Editing a nanobody against a VOC domain-containing protein

Target, a VOC domain-containing protein from Actinomycetota: MIVAGVVLDSPDASELAAFYQRLLGWNVVQDEPDWVKLENPAGGPGLSFQTESRYQRPVWPAGPGDPQMSVHLDIHVTDLDQAGLHAEKAGATKADFQPQEDVRVYLDPAGHPFCLFL

Starting binder, a 122-residue nanobody: AVQLQASGGGFVQPGGSLRLSCAASGFKSTPNPMGWFRQAPGKEREFVSAIYWKSGSTYYADSVKGRFTISRDNSKNTVYLQMNSLRAEDTATYYCAAYEGPGPFSINNIYWGQGTQVTVSS

The site includes two target loops, one around Trp60 and Pro61 and another from Asp96 to Val103, along with Met69, His72 and the strand residues Asp74, Val105 and Cys115. The nanobody's CDR1 and CDR2 meet the second loop, while CDR3 and several framework residues reach both. Numbering runs sequentially along each chain and follows no antibody scheme.

Every complex here is a computer model, and every binding outcome is a prediction drawn from those models. Each candidate is compared with the parent sequence, meaning the best design up to that point.

1. What's the likely effect of N108L? Prediction: Likely a large loss in binding. In the parent sequence, Asn108 of CDR3 hydrogen-bonds to target Trp60 and to the backbone of target Met69. With leucine there, the binder cannot be placed reliably, so there are no new contacts to inspect. A branched, nonpolar side chain may fit this spot poorly. The edit is dropped.

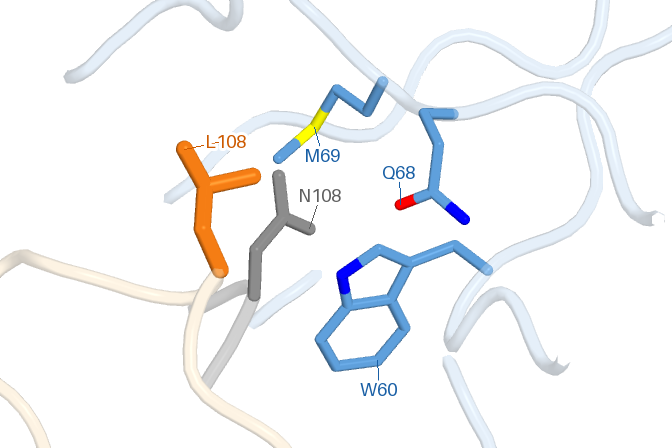
N108L beside target Trp60, Gln68 and Met69, with the old side chain in gray, the new one in orange and target residues in blue. The close-ups each come from a single predicted structure, whose polar contacts are dashed; only those that persist from model to model count as bonds in the text.

2. Does F105Y disrupt the binder's association with the target? Prediction: Yes, association is expected to weaken. Phe105 in CDR3 rests against target Asp74, Val103 and Phe117, whereas tyrosine keeps only Phe117. The added hydroxyl may stop the ring from settling in the same place. The parent sequence stays.

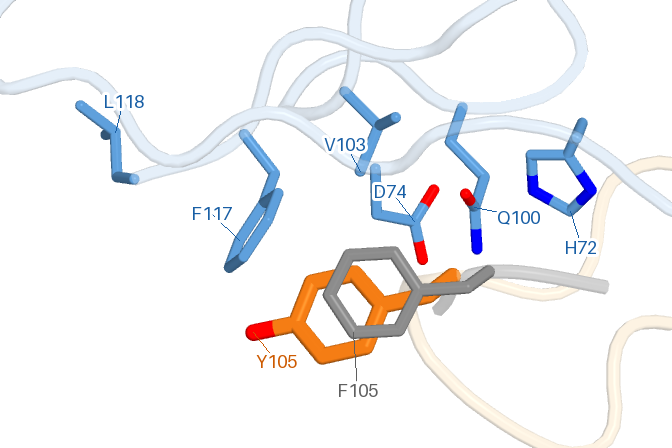
F105Y among target residues including Asp74, Val103 and Phe117.

3. Please excuse the basic question, but what does Y52D do to affinity for the target? Prediction: It sharply reduces modeled affinity. Tyr52 in CDR2 hydrogen-bonds to the backbone of target Gln98 and lies against target Glu101. The candidate yields no trustworthy complex and is discarded. Aspartate is probably too short to do the ring's job, and it would bring a negative charge near that glutamate.

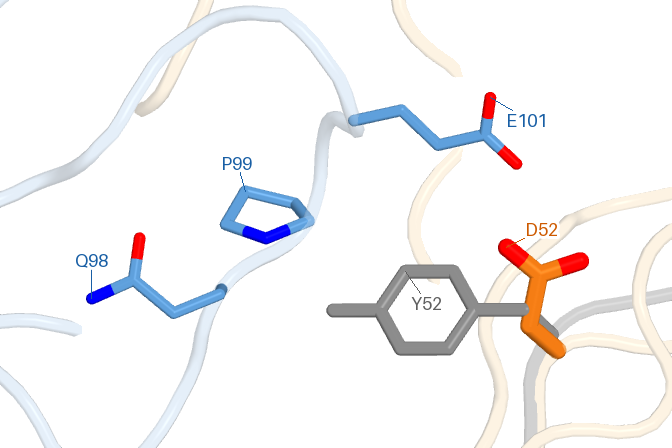
Y52D beside target Gln98, Pro99 and Glu101.

4. What's the likely effect of F105G? Prediction: Likely a gain in binding. CDR3 gives up the ring's contacts with target Asp74, Val103 and Phe117, but the Gly105 backbone hydrogen-bonds to target His72 and Gln100. Binder Ile107 gains a backbone bond to target Trp60, while binder Pro104 and Asn108 lose their bonds to target Gln100 and Trp60, respectively. Glycine's flexibility plausibly lets the loop sit more snugly. This candidate becomes the parent sequence.

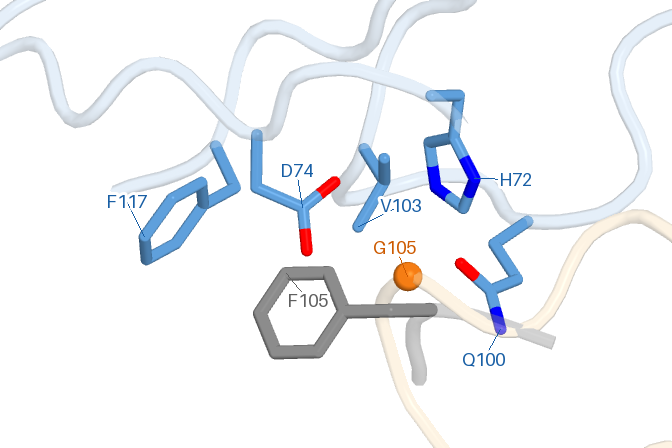
F105G with target His72, Asp74, Gln100, Val103 and Phe117.

5. Does P33V+I107L+N108G disrupt association with the target? Prediction: No, modeled association is promoted. Val33 in CDR1 keeps proline's contacts with target Phe97 and Pro99. In CDR3, Leu107 loses target Pro99 but occupies the same largely nonpolar pocket of target Trp60, Met69, His72, Val105 and Cys115, while Gly108 lets go of target Met69. Binder Tyr59 newly touches target Gln98 and bonds to its backbone. No edit can be credited alone, and all three are carried forward.

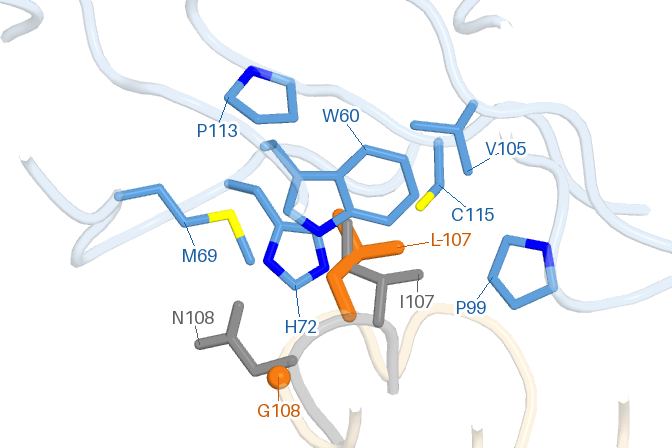
I107L+N108G amid target residues including Trp60, Met69, His72 and Cys115.

6. What does S57H+G105L+L107Q do to affinity? Prediction: It leaves computed affinity about the same. In CDR3, Leu105 takes over the pocket that Leu107 filled, and Gln107 moves toward target Ala62 and Gln68 while still touching Trp60. His57 in CDR2 gains a hydrogen bond to target Glu101, but binder Tyr99 and Gly103 lose theirs to target Gln100. One leucine appears to stand in for another, with no net benefit. The parent sequence is kept.

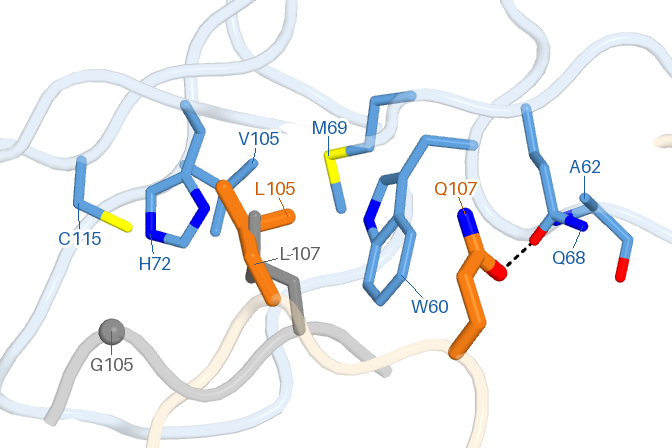
G105L+L107Q near target Trp60, Ala62, Gln68 and His72, with the old binder overlaid on the new pose.

7. What's the likely effect of G103E+P104M+S106T? Prediction: Likely no real change in binding. Within CDR3, Ser106 only grazes target Gln100, whereas Thr106 hydrogen-bonds to target His72 and Asp74 and touches Val103 and Cys115. However, binder Glu103 and Met104 find no lasting partner, and the backbone bonds from binder positions 103 and 105 disappear. The gains and losses seem to cancel, and the edits are not adopted.

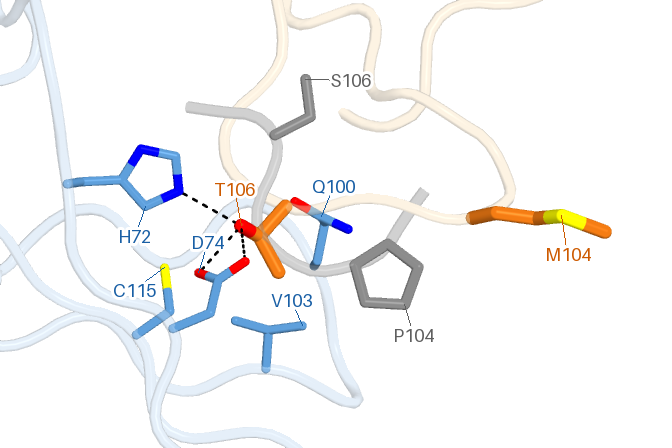
P104M+S106T near target His72, Asp74, Gln100, Val103 and Cys115.

8. Does N32D+Y52H+L107F disrupt association? Prediction: Yes, it is predicted to suffer. His52 in CDR2 lacks tyrosine's bond to target Gln98, and Asp32 in CDR1 makes no stable contact. Of leucine's partners in the target pocket, Phe107 retains just His72 and Cys115, and binder Gly103 and Gly105 lose their backbone bonds. The rigid ring may displace CDR3, though the CDR2 edit could matter as much. The parent sequence stands.

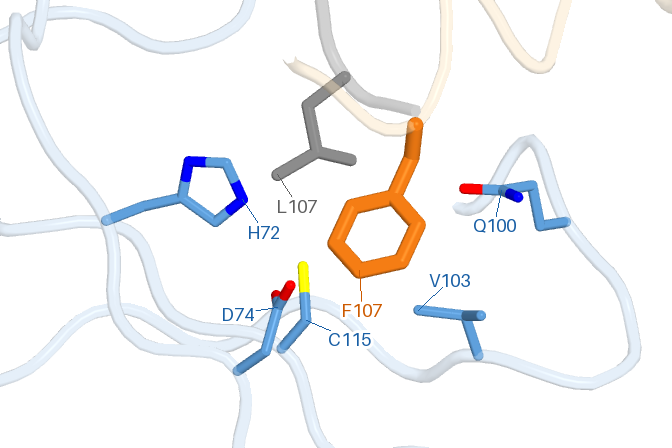
L107F near target His72, Asp74 and Cys115, with the old binder superimposed on the new pose.

9. What does P104H+G105W+L107H do to affinity for the target? Prediction: It leaves expected affinity roughly unchanged. In CDR3, His104 reaches target Asp102, while Trp105 loses glycine's bond to target His72 and finds no steady replacement. Binder His107 bonds to that histidine instead but gives up the rest of the pocket. The contacts do not readily explain why losing so much packing costs so little. None of these edits is kept.

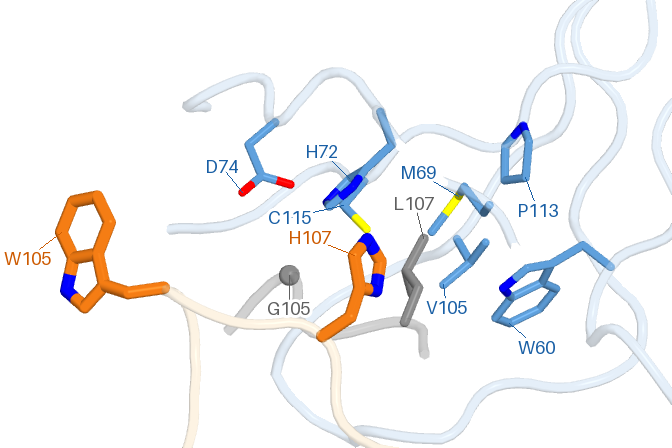
G105W+L107H with target residues including Trp60, Met69, His72 and Asp74.

10. What's the likely effect of Y59Q+G105V+L107V? Prediction: Likely a loss in binding. Gln59 in CDR2 preserves tyrosine's contacts with target Gln98, which points suspicion toward CDR3. There, binder Val105 loses the backbone bond to target His72, and Val107 reaches only target Met69. Valine may be too stiff at the first position and too short at the second. The candidate is set aside.

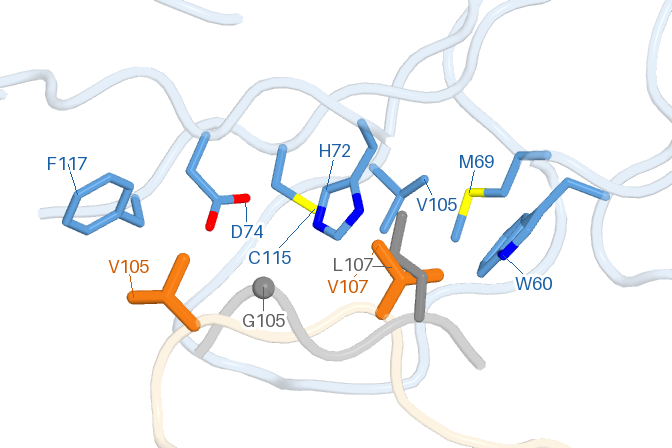
G105V+L107V near target Trp60, Met69, His72 and Cys115.

11. Does Y52H+G105Y+L107M disrupt the binder's association with the target? Prediction: Yes, modeled association weakens. His52 in CDR2 keeps the bond to the target Gln98 backbone this time, and Met107 in CDR3 retains leucine's pocket contacts and adds target Pro113. Binder Tyr105 trades the backbone bond to target His72 for contact with Phe117. That trade is a possible cause, although the edits are not separated. The parent sequence remains.

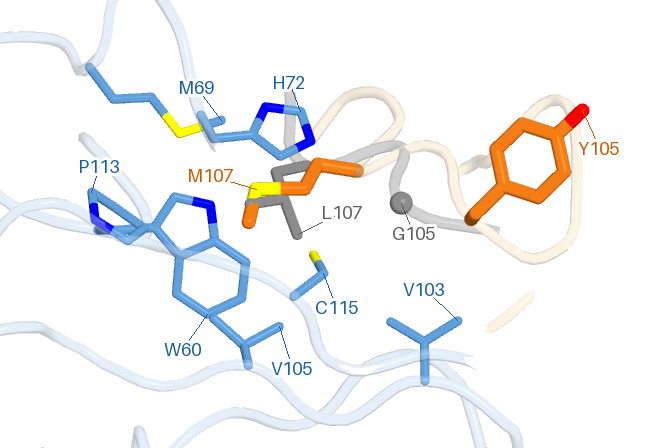
G105Y+L107M near target Trp60, Met69, His72 and Pro113.

12. A basic question: what does S57K+S106E+L107W do to affinity? Prediction: It makes little difference to computed affinity. Lys57 in CDR2 forms a salt bridge with target Glu101, which serine hardly reaches. In CDR3, Trp107 keeps most pocket contacts and Glu106 has no steady partner. Binder Tyr99 and Gly105 lose their bonds to target Gln100 and His72, respectively, perhaps offsetting the new charge pair. The edits are left behind.

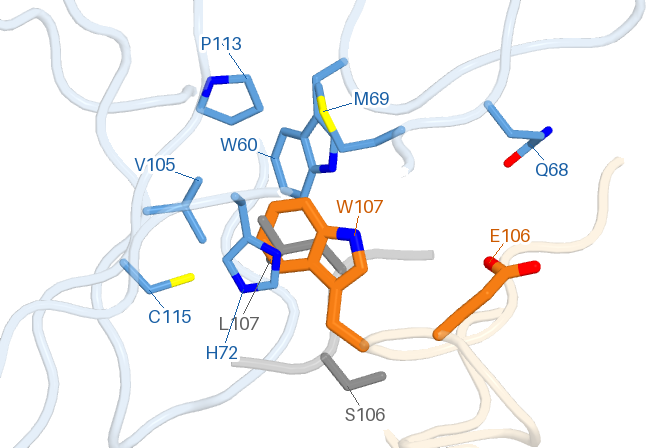
S106E+L107W beside target Trp60, Met69, His72, Pro113 and Cys115.

13. What's the likely effect of Y52N+G103N+P104F? Prediction: Likely weaker binding. None of the new residues holds on to the target. CDR2 loses the contacts of Tyr52, along with the bonds from its Ser55 to target Glu101 and its Tyr59 to target Gln98, suggesting that Tyr52 helps position its neighbors. In CDR3, Asn103 lacks glycine's backbone bond to target Gln100. The parent sequence is retained.

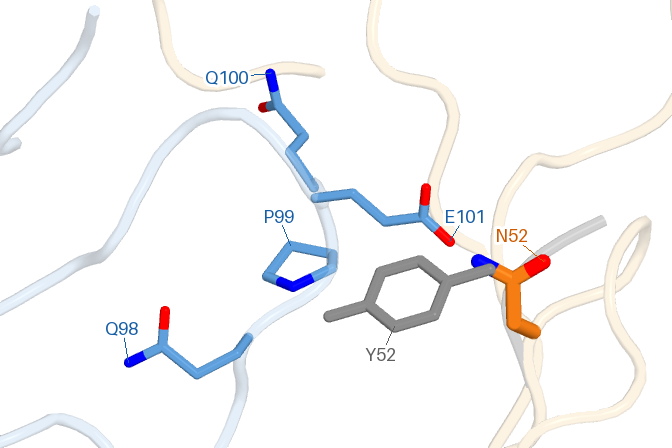
Y52N alongside target Gln98, Pro99, Gln100 and Glu101.

14. Does Y99L+S106G+G108P disrupt association? Prediction: Yes, severe disruption is expected. In CDR3, Leu99 still touches target Phe97 and Pro99 but loses tyrosine's packing and hydrogen bond with target Gln100. Binder Gly106 gains a backbone bond to that glutamine, and Pro108 meets target Pro99. Meanwhile, binder Val33 and Ile110 come away from target Phe97, and Leu107 from target Val105. Proline's constrained backbone may distort the loop, though its effect is not isolated. The candidate is dropped.

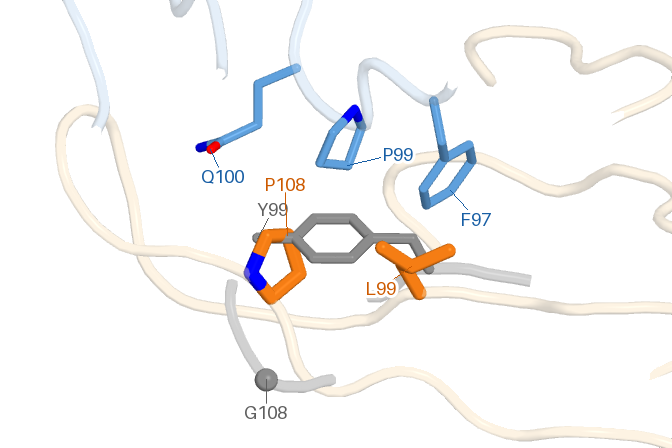
Y99L+G108P beside target Phe97, Pro99 and Gln100.

15. What does S55R+G103T+G108S do to affinity for the target? Prediction: It reduces modeled affinity. Ser55 in CDR2 hydrogen-bonds to target Glu101, but arginine only brushes it despite the opposite charge, perhaps because it is too long. In CDR3, Thr103 keeps the backbone bond to target Gln100, and Ser108, like glycine, has no stable partner. Framework Trp112 also loses contact with target Gly63. The parent sequence is unchanged.

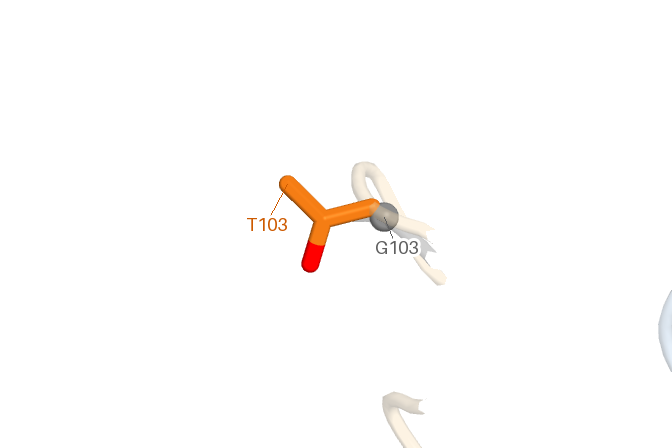
G103T, with no target residue near enough to be drawn.

16. What's the likely effect of Y52R+S57R+G105Q? Prediction: Likely a large loss in binding. In CDR2, Arg52 forms a salt bridge with target Glu101 and bonds to the target backbone at Pro99 instead of Gln98. Binder Ser55 and Tyr59 lose their hydrogen bonds, and Arg57 finds no partner. In CDR3, Gln105 swaps the bond to target His72 for contact with Phe117. The salt bridge apparently cannot make up for the lost network, and the edits are discarded.

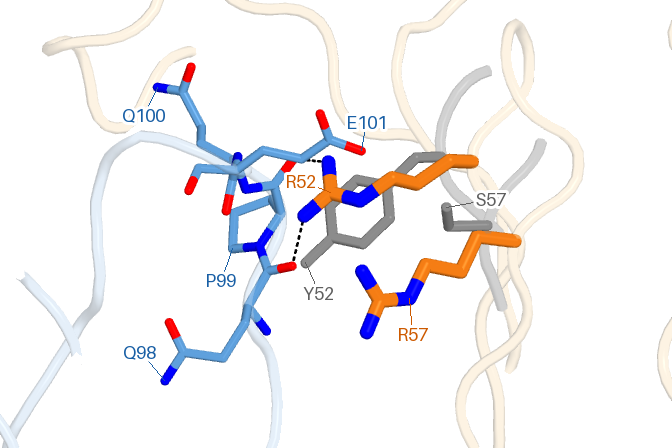
Y52R+S57R facing target Gln98, Pro99, Gln100 and Glu101.

17. Does Y52R+Y99P+G105H disrupt association with the target? Prediction: Yes, modeled association is badly disrupted. In the parent sequence, Tyr52 of CDR2 and Tyr99 and Gly105 of CDR3 hydrogen-bond to target Gln98, Gln100 and His72, respectively. No dependable arrangement emerges for the candidate, so its contacts are unknown. Disturbing both loops at once may remove too much support. The parent sequence stays.

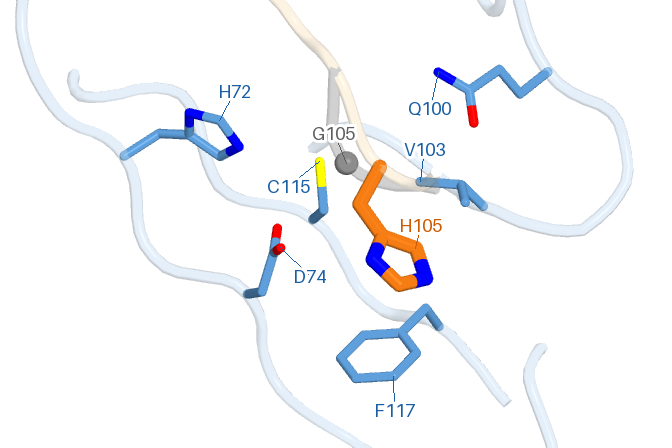
G105H among target residues including His72, Asp74, Gln100 and Phe117.

18. What does Y99H+E100Q+S106D do to affinity? Prediction: It raises computed affinity. In CDR3, His99 stays against target Pro99 and Gln100 but lacks tyrosine's hydrogen bond and its contact with target Phe97. Binder Asp106 bonds through its backbone to target Gln100, which serine only grazes. Binder position 100 has no steady target contact before or after. The contacts alone do not explain the gain, though moving a negative charge along CDR3 might favor its bound shape. All three edits are kept.

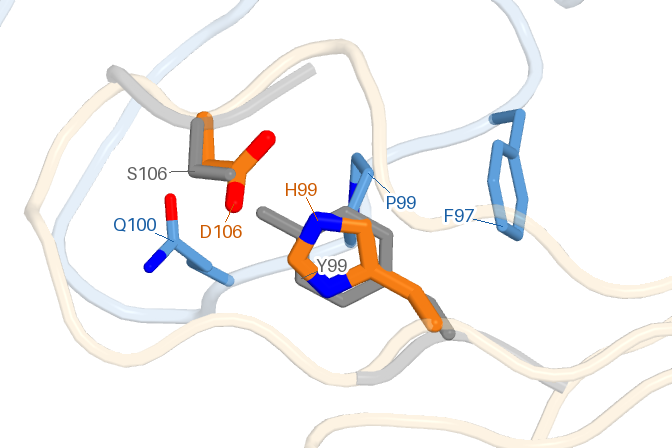
Y99H+S106D near target Phe97, Pro99 and Gln100.

Candidate 18 is the best design overall. It carries P33V+Y99H+E100Q+F105G+S106D+I107L+N108G and is predicted to bind far better than the starting nanobody.

Final sequence: AVQLQASGGGFVQPGGSLRLSCAASGFKSTPNVMGWFRQAPGKEREFVSAIYWKSGSTYYADSVKGRFTISRDNSKNTVYLQMNSLRAEDTATYYCAAHQGPGPGDLGNIYWGQGTQVTVSS

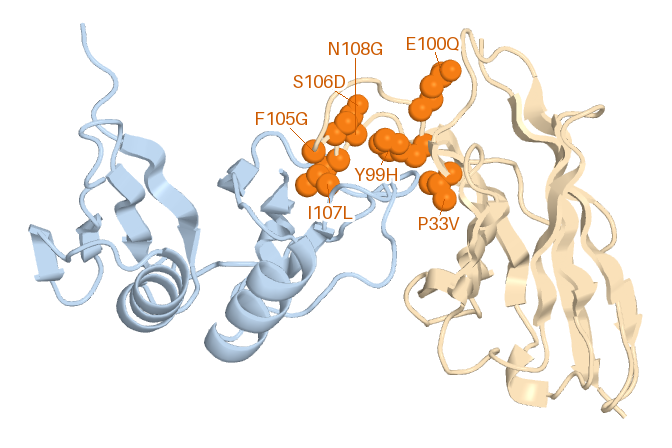
The whole final complex, with the target in pale blue, the binder in pale orange and side chains that differ from the start as orange spheres.

The predictions favor a CDR3 that offers its backbone to the target's polar residues. Binder Gly103, Gly105 and Asp106 bond this way to target Gln100, and Gly105 also to target His72. Glycine at 105 is the only improvement traced to a single edit. Nearby, the pocket around target Trp60, Val105 and Cys115 suits a medium-sized nonpolar side chain, supplied by binder Leu107. Some combinations that replace this leucine match it, but none does better. Binder position 99 accommodates tyrosine or histidine against target Pro99 and Gln100.

The favored designs also hold target Gln98 to Glu101 with the aromatic Tyr52 and Tyr59 and the small, polar Ser55 of CDR2. Nonpolar binder residues Val33, Phe37, Phe47 and Ile110 cover target Phe97, while binder Trp112 lies along target Pro61 to Pro64. Of these nonpolar positions only 33 is edited, so the case for the others rests on modeled contacts.

The predictions argue against aspartate at binder position 52, tyrosine at 105 and leucine at 108. Every candidate that replaces Tyr52 fares worse, as do those that add arginine to CDR2 or proline to CDR3, although most of that evidence comes from combined edits. New salt bridges to target Glu101 come with no predicted gain, so the better-supported choice is to preserve the backbone hydrogen bonds and the packing around them.